Target, a Gag protein from Rotaria (possibly one domain of it): MLTRQGAAQLIASEFTRLSNIDIDYPDQQTPKYSGKPDQNADEWLNDLIATCRMADITEAQALKLVPVFLEGHAKQWYSDNKETFETWNVFKTEFIRTYSSPTTSHT

Starting design, an 87-residue minibinder: PSLLEKQLAFAARKKQLMRAAKSSSPSERVRQLRSFRAYYREIVSSISPSDPRALRFMNRFFLANYLLAILEILELVEEEEEEEEEQ

The site is mostly helical. Binder helices 2 and 3 cover a hydrophobic surface formed by target Ile11, Phe15, Leu18 and Val68, and helix 3 also reaches target Thr51, Met54 and Ala55. Around these lie the target's charged Arg4, Glu14 and Lys64, and its loop carrying Asp22, Asp24 and Tyr25. Every structure and binding change here is computed, not measured.

The first design swaps L55E in helix 3, where the leucine only grazes target Gln29. Once it is introduced, the predicted interaction weakens sharply. The binder can no longer be placed reliably, and so light a contact doesn't explain so large a loss.

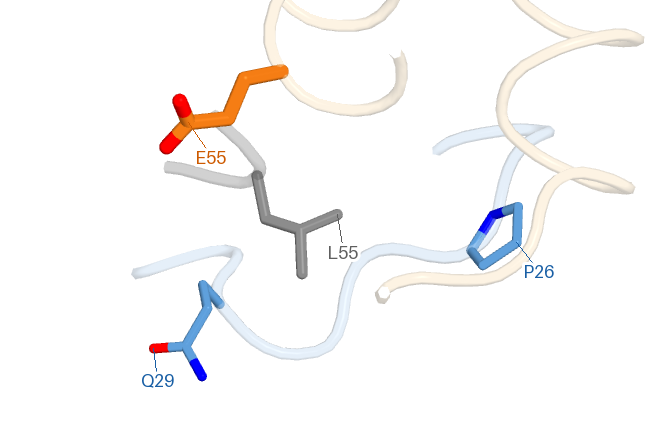
L55E overlaid on the starting pose near target Pro26 and Gln29, with the old side chain gray, the new one orange and target residues blue. The close-ups each come from a single predicted structure, whose polar contacts are dashed; the discussion ignores those that don't recur across predictions.

E80Q neutralizes a helix 3 glutamate that brushes target Arg4. This lowers predicted affinity. No dependable pose emerges, though the acid may have offered the arginine some longer-range attraction.

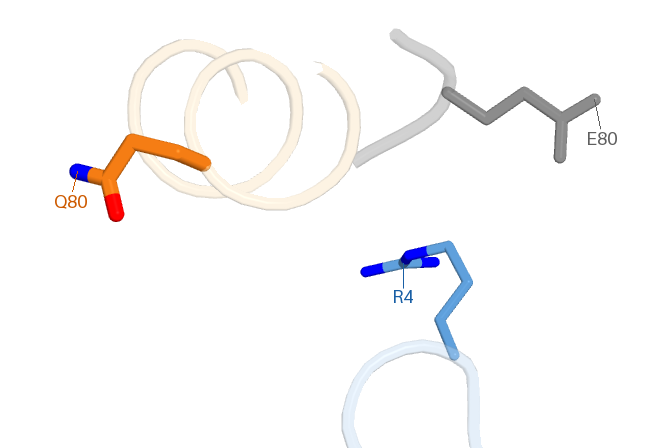
E80Q overlaid on the starting pose beside target Arg4.

P26Y replaces a helix 2 proline resting against target Arg4. The modelled effect on binding is strongly unfavorable. The new arrangement is uncertain; a bulky aromatic may not fit where the compact, rigid proline sits.

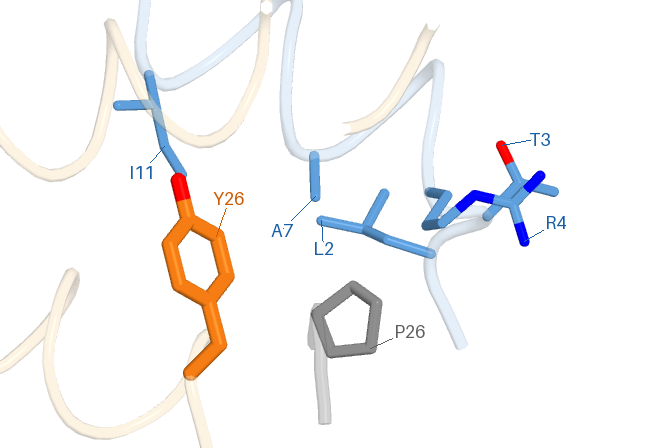
P26Y overlaid on the starting pose near target Leu2, Thr3 and Arg4.

L55Q/R60S/V77L changes three helix 3 residues: Leu55 skims target Gln29, Arg60 lies against target Thr51, and Val77 meets target Ala8. Predicted affinity comes out lower than for the starting design, which remains the current lead. With three swaps and no trustworthy pose, the blame can't be assigned.

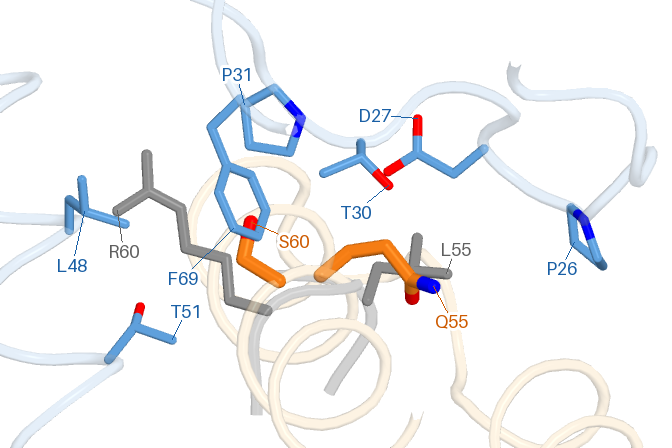
R60S and L55Q, with target residues including Asp27, Thr30 and Thr51.

In S27A/F61Y/E84R, the old serine barely reaches target Met1 and Leu2, the phenylalanine covers target Met54 and Ala55, and the glutamate pairs with target Arg4. Predicted binding suffers badly, and the pose is unresolved. Turning a salt bridge into two facing positive charges is a plausible cause, but that swap isn't tested alone.

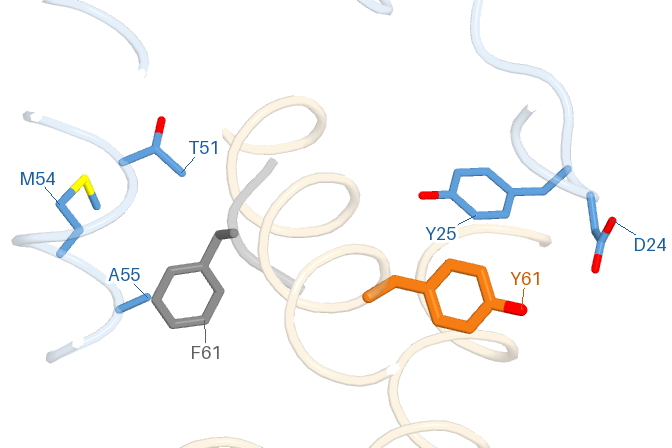
F61Y overlaid on the starting pose near target Thr51, Met54 and Ala55.

Y40R/N59I/R60S alters helix 2's Tyr40, which has no consistent partner, along with Asn59 and Arg60, which touch target Thr30 and Thr51 respectively. Computed binding moves upward, making this the current lead. Binder Arg40 forms salt bridges with target Asp22 and Asp24 and leans on target Tyr25. Ile59 settles against target Tyr25 and Gln28, while Ser60 hardly touches anything. Binder Arg37 also gains a salt bridge to target Asp24, and Tyr66 a hydrogen bond to target Glu14. Matching the acidic loop with positive charge and some nonpolar surface probably helps, though the credit belongs to the set.

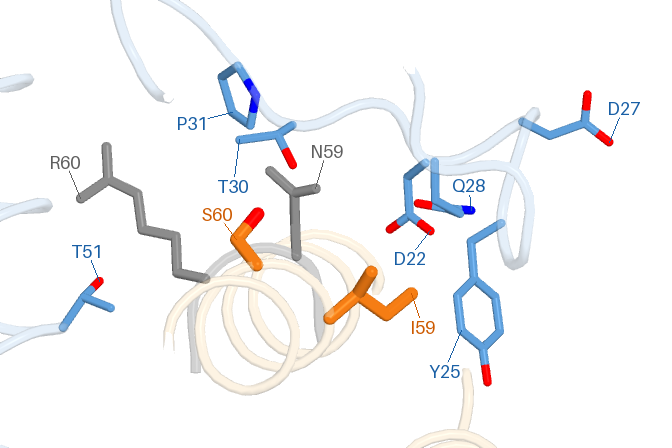
N59I and R60S, with target Tyr25, Gln28, Thr30 and Thr51.

K14R sits in helix 1, where the lysine makes no lasting contact with the target. With arginine in place, the predicted interaction strengthens, and the swap is kept. Arg14 hydrogen-bonds to the backbone of target Ala55, perhaps thanks to its longer reach and additional donors. Elsewhere, binder Arg53 picks up salt bridges to target Glu43 and Asp47, which may contribute.

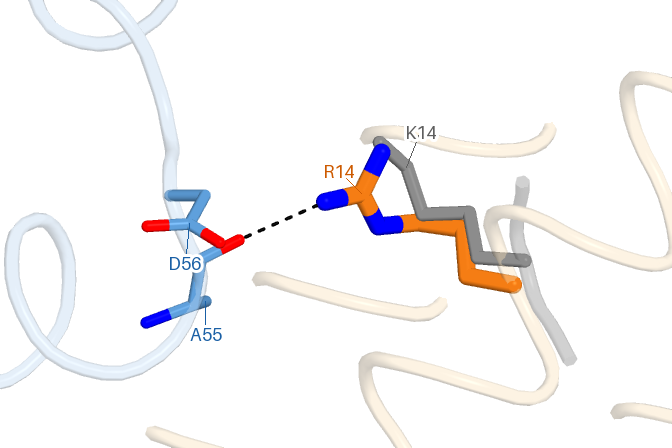
K14R beside target Ala55 and Asp56.

R41Q replaces a helix 2 arginine that forms a salt bridge with target Asp24. It leaves expected affinity about as it is, and the current lead keeps Arg41. Gln41 hydrogen-bonds to the same aspartate, so a neutral donor may suffice with binder Arg37 and Arg40 nearby.

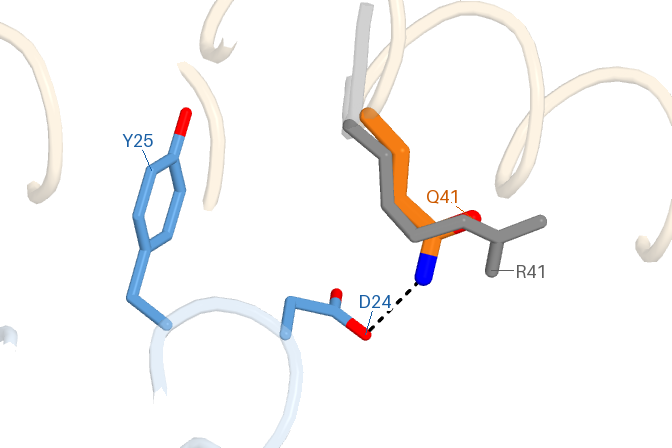
R41Q beside target Asp24 and Tyr25.

F61I exchanges the helix 3 ring lying across target Thr51, Met54 and Ala55 for a smaller, branched side chain. The computed effect is favorable, and it carries forward. Ile61 touches the same three residues, while binder Gln7 gains hydrogen bonds to the backbone of target Met54 and Ala55, and Arg14 loses its bond there. Less bulk may let helix 1 settle differently against this patch.

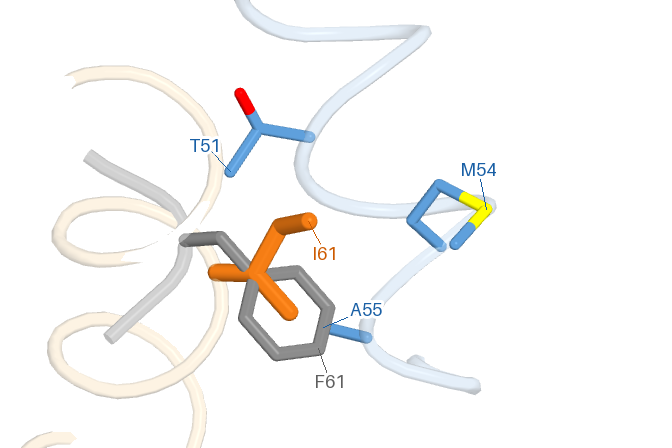
F61I with target Thr51, Met54 and Ala55.

I61S puts a small polar residue where isoleucine meets that same patch. Predicted affinity is similar to the current lead's, and Ile61 stays. Ser61 reaches only target Met54, and Gln7's backbone hydrogen bonds disappear. The contacts don't explain the tie, but it suggests that shedding the ring matters more than isoleucine's own packing.

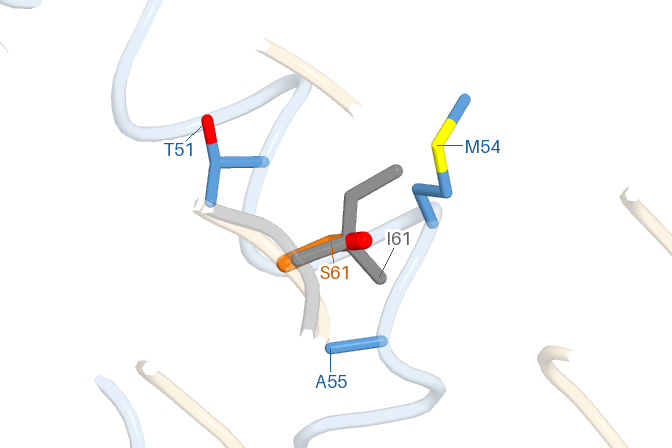
I61S with target Thr51, Met54 and Ala55.

L67V/L71S/I73V shortens three helix 3 side chains. Leu67 contacts target Phe15, Leu18 and Val68, Leu71 contacts target Phe15 and Lys64, and Ile73 contacts target Ile11. Modelled binding suffers heavily. Val67 retains only target Phe15, and the other two lose steady contact. Poorer coverage of the hydrophobic surface is the likely cost, though the swaps can't be separated.

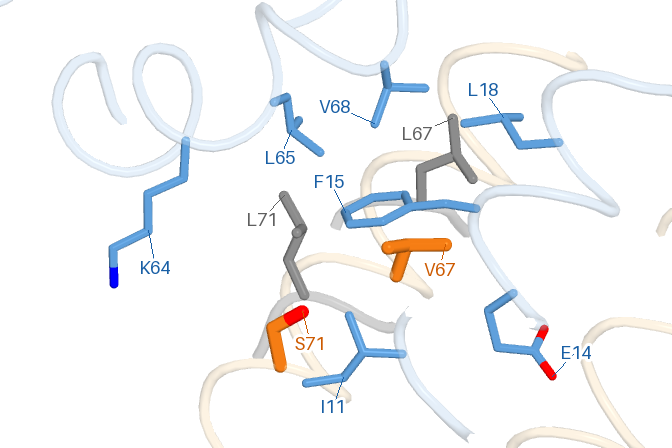
L67V and L71S, with target Phe15, Leu18, Lys64 and Val68.

Y66L replaces the helix 3 tyrosine that lies against target Glu14 and Leu18 and hydrogen-bonds to the glutamate. Predicted binding goes steeply downward. There is no reliable pose to inspect, but leucine lacks both ring and hydroxyl, so hydrophobicity alone seems insufficient.

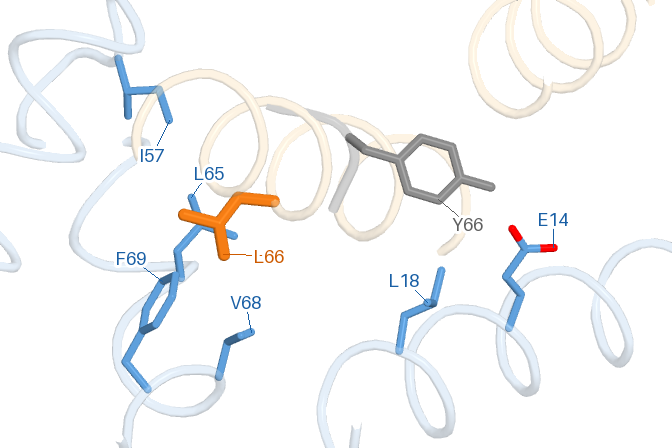
Y66L overlaid on the current lead's pose, with target residues including Glu14 and Leu18.

R40W puts tryptophan in place of the arginine that bridges target Asp22 and Asp24 and touches target Tyr25. Once it goes in, the modelled interaction weakens. Trp40 rests on target Ile23 instead, and binder Arg37 loses its own bridge to target Asp24. A neutral ring apparently can't replace charge pairing on this loop.

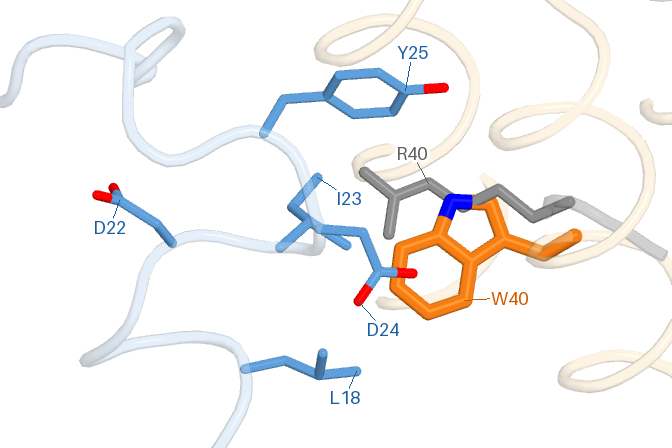
R40W with target Asp22, Ile23, Asp24 and Tyr25.

Y66H returns to the tyrosine facing target Glu14 and Leu18, this time with a smaller polar ring. It greatly reduces predicted affinity, and the binder's placement is uncertain. Taken with the leucine result, this suggests the position needs tyrosine's combination of a broad ring and a far-reaching hydrogen-bond donor.

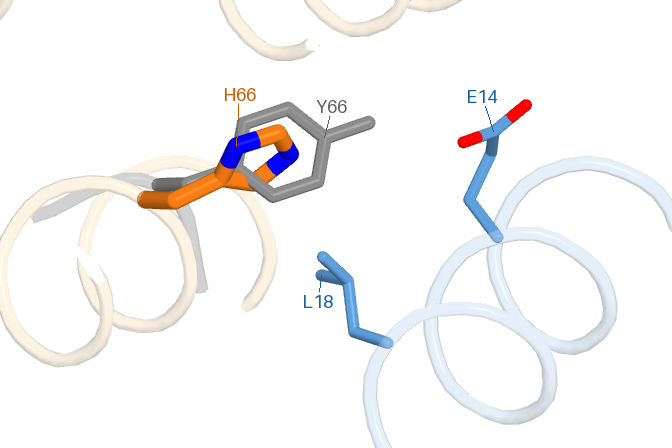
Y66H with target Glu14 and Leu18.

L33M changes a helix 2 leucine seated against target Ile11. The predicted effect is strongly unfavorable. Met33 holds no steady contact, binder Arg37 loses its bridge to target Asp24, and Arg40 comes off target Tyr25. Branched leucine may brace this helix in a way that flexible methionine cannot.

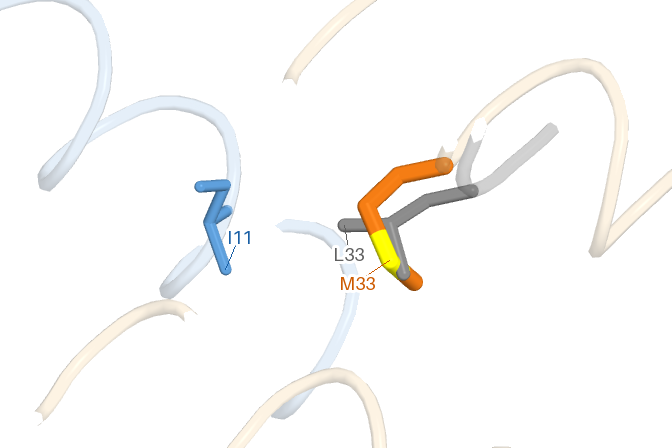
L33M beside target Ile11.

Q7R replaces the helix 1 glutamine that touches target Met54 and Ala55 and hydrogen-bonds to their backbone. Expected affinity is higher than the current lead's, and the swap is kept. Arg7 retains the packing and hydrogen bond only at target Met54, so direct contacts don't explain the gain. Attraction to nearby target Asp56 is one possibility.

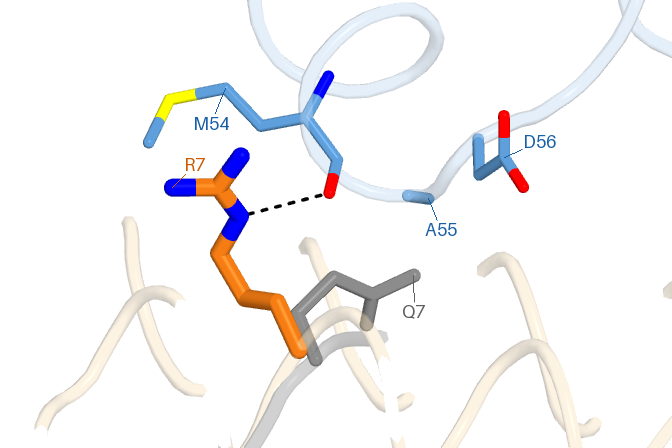
Q7R with target Met54, Ala55 and Asp56.

The best design overall carries Q7R/K14R/Y40R/N59I/R60S/F61I and is predicted to bind far better than the start, with a confidently modelled interface: PSLLEKRLAFAARRKQLMRAAKSSSPSERVRQLRSFRAYRREIVSSISPSDPRALRFMISIFLANYLLAILEILELVEEEEEEEEEQ

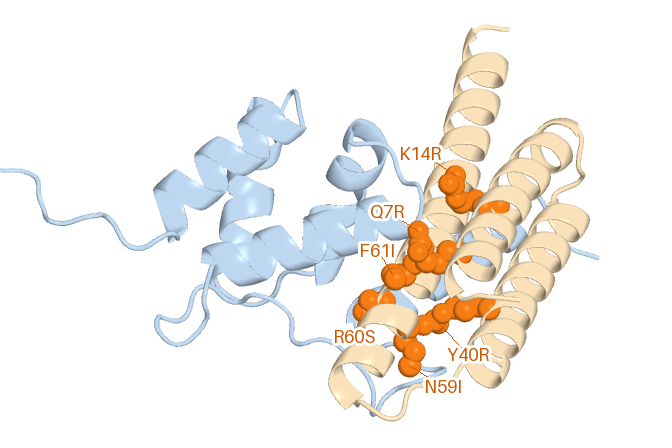
The whole final complex, with the target pale blue, the binder pale orange and side chains that differ from the start as orange spheres.

For this target, the predictions favor full-sized hydrophobic side chains over its Ile11, Phe15 and Leu18. That means binder Leu33 and, judging from a combined swap, Leu67, Leu71 and Ile73 as a group. Beside them, they favor Tyr66 reaching target Glu14 and compact Pro26 against target Arg4.

Around that core, they favor arginine at binder position 40 for the acidic loop, in company with Ile59 and Ser60, and arginines at 7 and 14 to hydrogen-bond to the target backbone from Met54 to Asp56. Binder position 61 does better with something smaller than phenylalanine, and 41 accepts arginine or glutamine. The changes to avoid are trimming the core, putting methionine at 33 or glutamate at 55, replacing Tyr66, placing a large aromatic at 26 or 40, and probably removing the acids near target Arg4.